Mutating a nanobody against the putative ribonuclease YokI

The nanobody covered a mostly helical surface of YokI, a putative ribonuclease from Eubacteriales, where aromatic and aliphatic side chains lay among polar and charged ones. Every structure and binding change here was computed, and none was observed in an experiment.

The target, possibly one domain of the full protein: MPKEYDIVEYGEKAPGFENHHGVMDKWLTENVDEYSSRAADSTSVRLTQDHHAQTKSIFQKWKIENFGFKGKVDWKNISPREIFNLSEQMFDAAGVPQNVRNDYYTELTSYLYKLLDKG

The starting nanobody: QVQLQESGGGLVQAGGSLRLSCAASGNSISPFIVGWYRQAPGKERELVASINTRGSTNYADSVKGRFTISRDNAKNTVYLQMNSLKPEDTAVYYCAASLPLFSLGSRLSLDMVLYWGQGTQVTVSS

Co-folded model of the target and the binder:
Amino acid sequence: MPKEYDIVEYGEKAPGFENHHGVMDKWLTENVDEYSSRAADSTSVRLTQDHHAQTKSIFQKWKIENFGFKGKVDWKNISPREIFNLSEQMFDAAGVPQNVRNDYYTELTSYLYKLLDKG
Amino acid sequence: QVQLQESGGGLVQAGGSLRLSCAASGNSISPFIVGWYRQAPGKERELVASINTRGSTNYADSVKGRFTISRDNAKNTVYLQMNSLKPEDTAVYYCAASLPLFSLGSRLSLDMVLYWGQGTQVTVSS
């Protein structure tokens, strides 16, 4: 049974849920050479539609505050501390439990090492 | 969130040894790259040693062969064994941690540190 907060591959869809990249997909694309944007096997967190909308609202607020309404994010200049803080704010907005966050970061790390080991 | 607590600092004669411990609480240490920084008065913090989740280590040139970093995930603790201590090793030693996704090597660069301990004083008398 698919459940909210399952850690899943991005391409593993379930009705009523949306898959959220906890560390922004675009940040990984711009800062991790081996990472491919929205790869079907990339690590994500299953959220309800309402919670996923709340993460998107947090991102839009953050984007406007830092780059203006029409500005583009300069992902290469977003520090690890800054992207971690954004990731946590989005997780807060979606009510993601701490144990799920820990598991997500662990699985993302394992995924990135797997990409490196293949390269 | 993780909280880091250092212990094991103190006064020691040159040529002596100390073992520093960094105990984590509030969360498991296992998903983190962890390291030790030190800061002498009037100087910048410098990386002494770090250890990633896969056990790979990084050492400052000034401590290679004398210091050994290790981790014990079951005890939620990281250690710095310091041998052949010199007066130049006198500093406050800080435990530091981050997520390895920000650097997949073994080096815990200052700009990636997410969590700091409060520090423990090491004083090496000549």

Numbering runs sequentially along each chain, with no antibody scheme. Initially, the binder's CDR3 covered a hydrophobic stretch from target F84 to L116, CDR2 reached target Y113 and D117, and CDR1 touched target N102. Each mutant was built on and compared with the baseline, the best design up to that point. Mutations always refer to the binder.

F102->Y, in CDR3, was predicted to be deleterious. The phenylalanine had nestled against target W27, P80, I83 and F84, whereas the mutant could not be placed reliably. A hydroxyl is costly to bury without a partner, which may have been the trouble in so nonpolar a pocket.

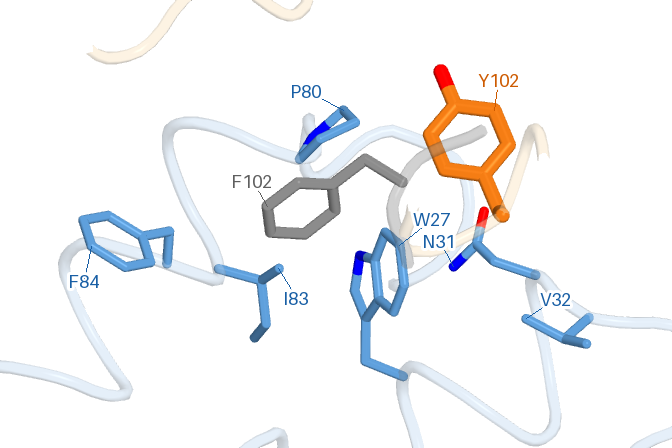
F102->Y near target W27, P80, I83 and F84, with the old side chain in gray, the new one in orange and target residues in blue. Throughout, dashed lines are the polar contacts of just the one model drawn; the text counts only contacts that most of the models share.

N52->M/L104->Y was computed to be unfavorable. In CDR2, N52 had only grazed target Y113, while L104 in CDR3 had rested on target L112, Y113 and L116 and made a backbone hydrogen bond to Y113. Tyrosine might have been too bulky there, but the mutant's pose was uncertain and neither mutation was tested alone.

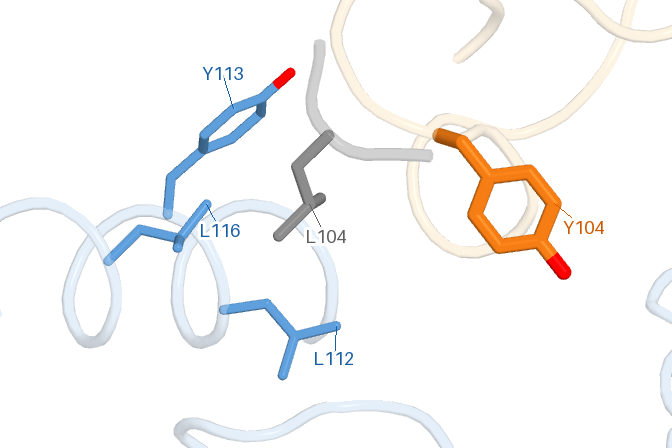
L104->Y overlaid on the baseline pose, beside target L112, Y113 and L116.

With D111->G/Y115->P, both in CDR3, predicted binding was weaker. D111 had no lasting target contact and Y115 only brushed target F84, so the contacts explained little. No trustworthy pose emerged; glycine and proline both alter backbone preferences and may have disturbed the loop.

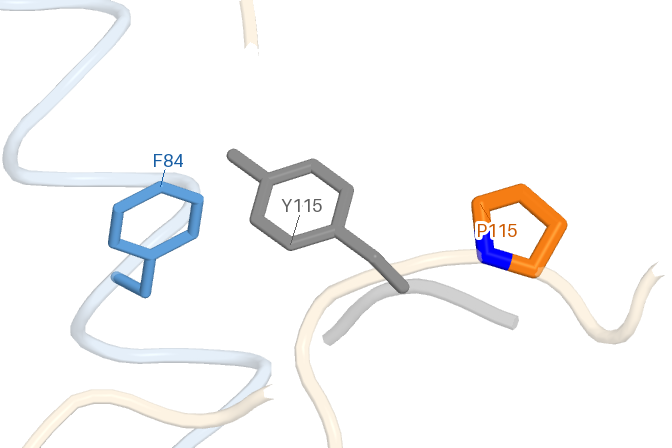
Y115->P overlaid on the baseline pose, near target F84.

P100->G/L101->F, in CDR3, was predicted to strengthen binding greatly and became the baseline. Glycine gave up most of the proline's contact with target T109. But where leucine had only skimmed the surface, phenylalanine settled against target V23, W27, Y105 and L108 and made a backbone hydrogen bond to T109. In CDR1, S28 gained a backbone hydrogen bond to target N102, and P31 met target N102 and Y105. A freer backbone and a larger side chain may together have seated the binder better.

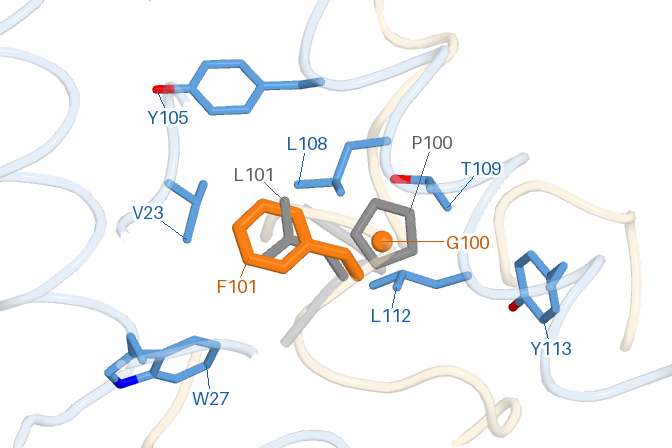
P100->G/L101->F with target V23, W27, Y105, L108 and T109.

F102->Y/L114->F, also in CDR3, was computed to be strongly unfavorable. Tyrosine kept target P80 but lost W27 and I83, again suggesting a pocket ill suited to a hydroxyl. F114 still lay against target R81 and F84, though without the leucine's backbone hydrogen bond to R81. The binder also lost S28's bond to target N102 and M112's contact with target P80.

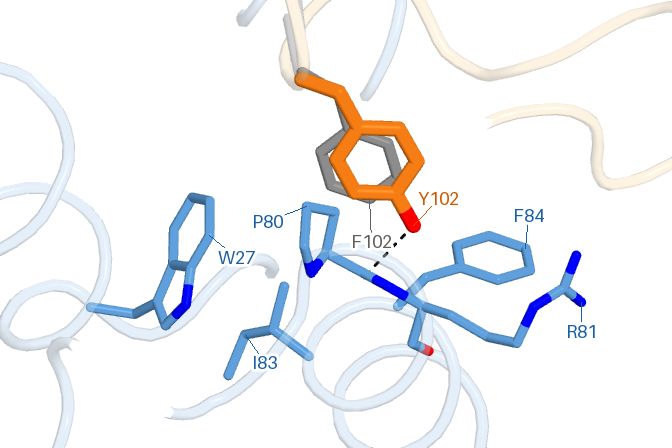
F102->Y among target W27, P80, I83 and F84.

For R54->K/Y115->V, predicted affinity was much lower. In CDR2, lysine stayed on target Y113 but lost the arginine's salt bridge to D117. In CDR3, Y115 had by then been resting on target F84, while the smaller valine merely grazed R81. Binder S28 and P31 also let go of target N102, so the cost could have come from several places.

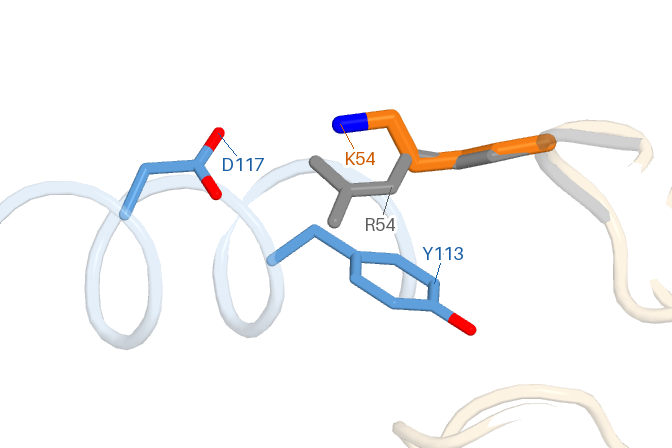
R54->K beside target Y113 and D117.

L104->D/L114->Y, in CDR3, was predicted to be highly deleterious. Aspartate kept none of the leucine's contacts with target L112, Y113 and L116, as might be expected of a charge facing a greasy patch. Y114 remained on target R81 and F84 and added a hydrogen bond to N85, but lost the backbone bond to R81. Binder N52 also lost a hydrogen bond it had acquired to target Y113.

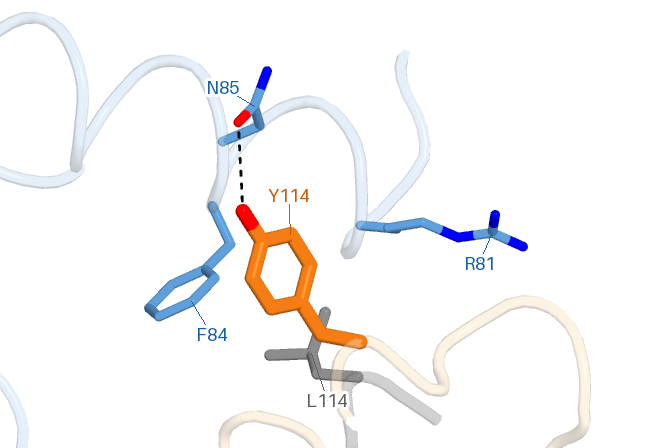
L114->Y with target R81, F84 and N85.

R54->V/L99->S was predicted to weaken binding sharply. In CDR2, valine could not replace the arginine's salt bridge to target D117. In CDR3, a small polar serine replaced a leucine that had bridged target F84 and Y105. Either change could have mattered, and the mutant had no dependable pose to inspect.

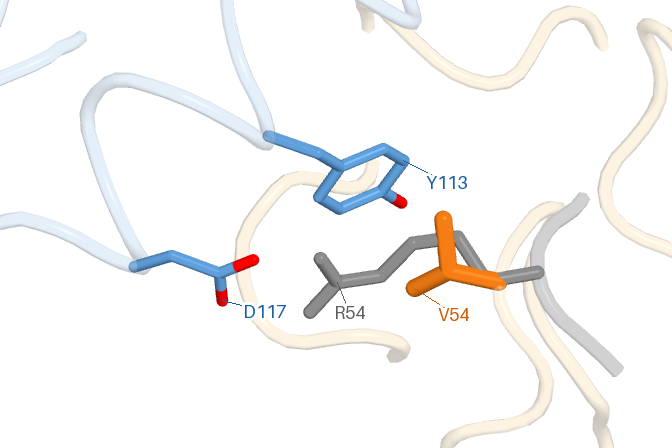
R54->V near target Y113 and D117.

S28->G, in CDR1, was predicted to be beneficial and was carried forward. Serine had made a backbone hydrogen bond to target N102, which glycine only brushed, so the contacts did not explain the gain. Glycine may have allowed a more comfortable loop conformation.

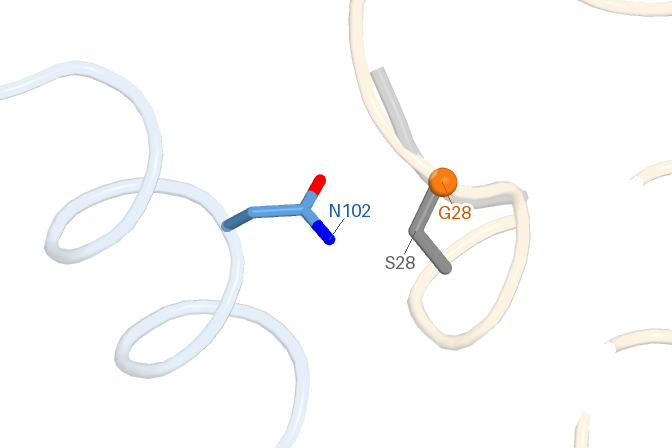
S28->G next to target N102.

Predicted binding was weaker for S30->Y/F101->V. In CDR1, tyrosine traded the serine's hydrogen bond to target T106 for packing on N102 and T106 and a hydrogen bond to D103. In CDR3, valine kept target Y105, L108 and T109 but fell short of V23 and W27. Binder T53 also came off target T109. The individual costs could not be separated.

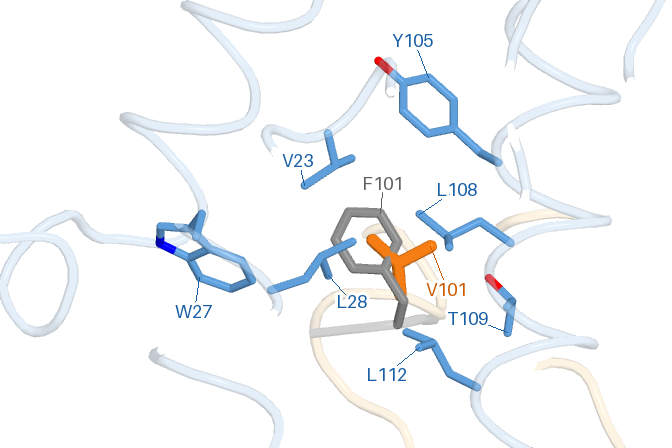
F101->V with target V23, W27, Y105, L108 and T109.

N52->R, in CDR2, was computed to be very unfavorable. Asparagine had hydrogen bonded to target Y113, whereas arginine only lay against it. Over in CDR1, S30 and P31 both lost target T106. This suggested that the long, charged side chain fitted poorly and shifted the binder.

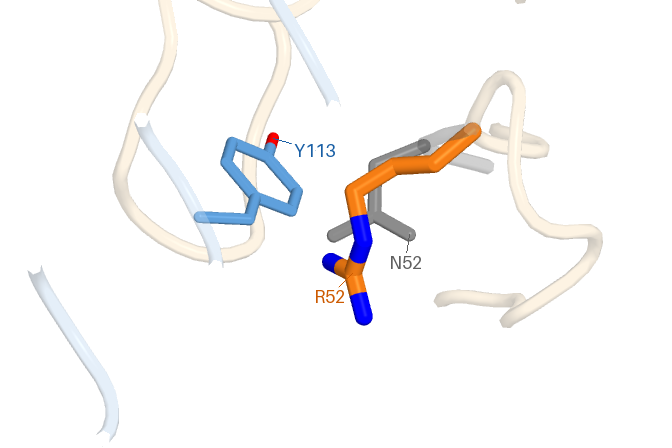
N52->R beside target Y113.

T53->S/G100->S/F101->V was predicted to strengthen binding and became the baseline. In CDR2, serine touched target T109 more lightly than threonine had. In CDR3, S100 grazed target T109 and Y113, while V101 sat on L108, T109 and L112, giving up V23, W27, Y105 and the backbone bond to T109. Binder L114 lost its backbone bond to target R81 too. These contacts did not account for the gain, but the result suggested that position 101 did not need a ring, given suitable neighbors.

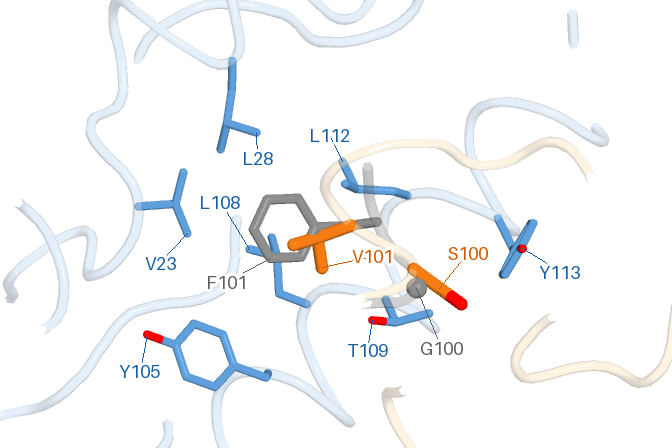
G100->S/F101->V with target L108, T109, L112 and Y113.

With L114->R, in CDR3, predicted affinity was far lower. Leucine had lain across target R81 and F84, and arginine kept only F84, plausibly because the two positive charges repelled. Two backbone hydrogen bonds present in the baseline also disappeared, from binder Q1 to target Q98 and from binder G28 to target N102.

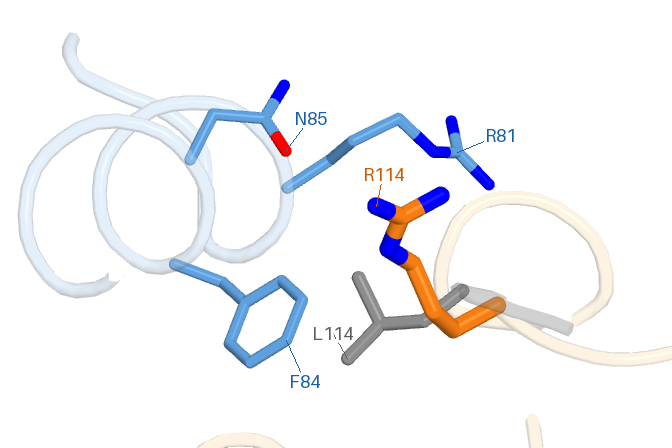
L114->R near target R81, F84 and N85.

R54->K, this time alone, was predicted to be deleterious. Lysine preserved both the CDR2 contact with target Y113 and the salt bridge to D117, so no missing contact explained it. Arginine's flat guanidinium group may have suited an aromatic ring and a carboxylate better than lysine's amine did.

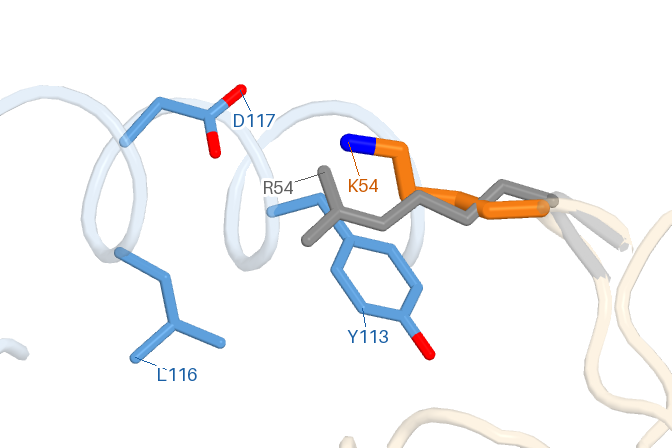
R54->K with target Y113, L116 and D117.

G28->S/V101->P/V113->I was computed to be strongly unfavorable. The backbone hydrogen bonds survived, from position 28 in CDR1 to target N102 and from position 113 in CDR3 to target R81. Proline at 101 kept target L108 and T109 but lost L112, and may have constrained CDR3. The mutant also undid the earlier glycine substitution, so proline could not take all the blame.

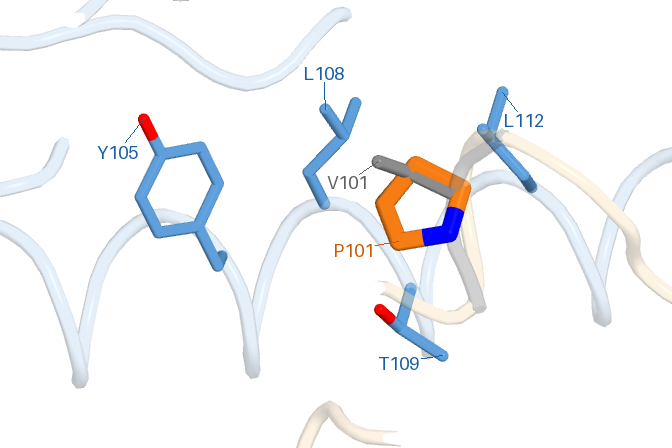
V101->P with target Y105, L108, T109 and L112.

L104->P/D111->G, in CDR3, was predicted to weaken binding greatly. Proline retained target Y113 and L116, including the backbone bond to Y113, but did not reach L112. Glycine removed the aspartate's faint contact with target R81, and binder Q1 lost its bond to target Q98. Poorer hydrophobic coverage and altered loop flexibility were both plausible causes.

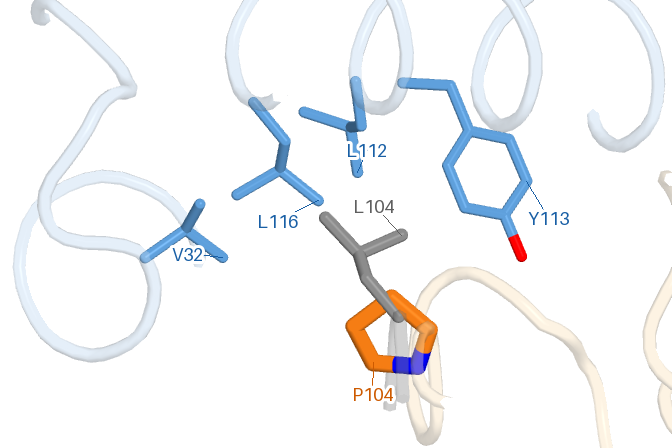
L104->P beside target L112, Y113 and L116.

For G28->H/L104->I, predicted binding was much weaker. Histidine kept the CDR1 backbone bond to target N102, and isoleucine kept all of the leucine's CDR3 partners, target L112, Y113 and L116. The only contact lost was binder Q1's bond to target Q98, which hardly explained so large a drop. Losing glycine's freedom or moving the branch point of the side chain at 104 may have mattered.

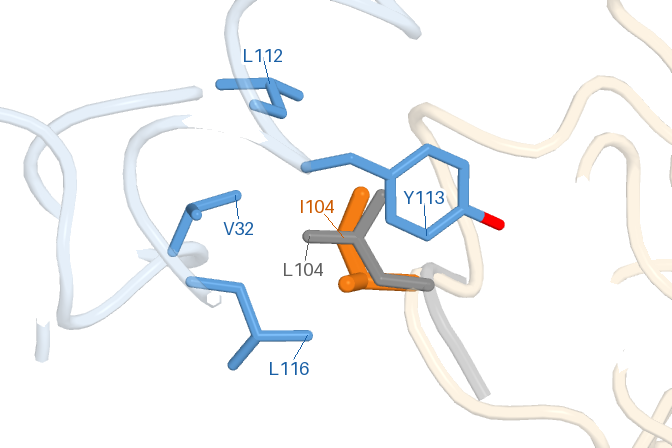
L104->I beside target L112, Y113 and L116.

The best design overall carried S28->G/T53->S/P100->S/L101->V relative to the start. Its predicted binding was much stronger than the starting nanobody's, and its interface was modelled with confidence.

Its sequence: QVQLQESGGGLVQAGGSLRLSCAASGNGISPFIVGWYRQAPGKERELVASINSRGSTNYADSVKGRFTISRDNAKNTVYLQMNSLKPEDTAVYYCAASLSVFSLGSRLSLDMVLYWGQGTQVTVSS

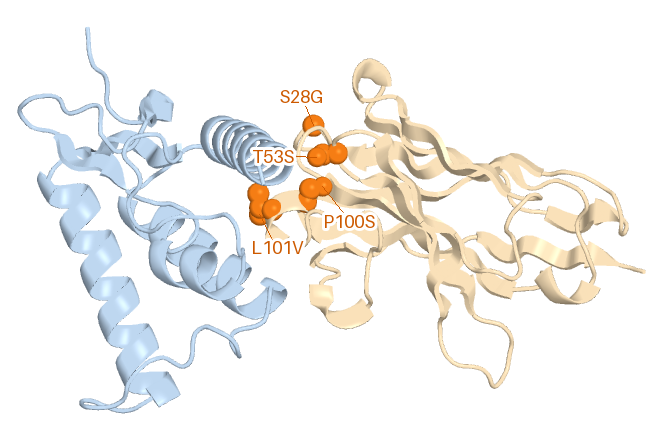
The final complex, with the target in pale blue, the binder in pale orange and side chains that differ from the start as orange spheres.

The predictions favored a binder that covered this target's hydrophobic surface with nonpolar CDR3 side chains. That meant phenylalanine at 102 against target V23, W27, P80, I83 and F84, and leucines at 99 (on target F84 and Y105), 104 (on target L112, Y113 and L116) and 114 (on target R81 and F84), with binder Y115 also on F84. Position 101 accepted phenylalanine or valine, depending on the mutations around it. At the edges, the predictions preferred glycine at 28 near target N102, asparagine at 52 to hydrogen bond with target Y113, and arginine at 54 to pair with target D117.

The clearest things to avoid, each predicted to be unfavorable alone, were tyrosine at 102, arginine at 52 or 114, and lysine at 54. Every replacement of L104 and every proline introduced into CDR3 also appeared in a mutant with weaker predicted binding, though always alongside other mutations.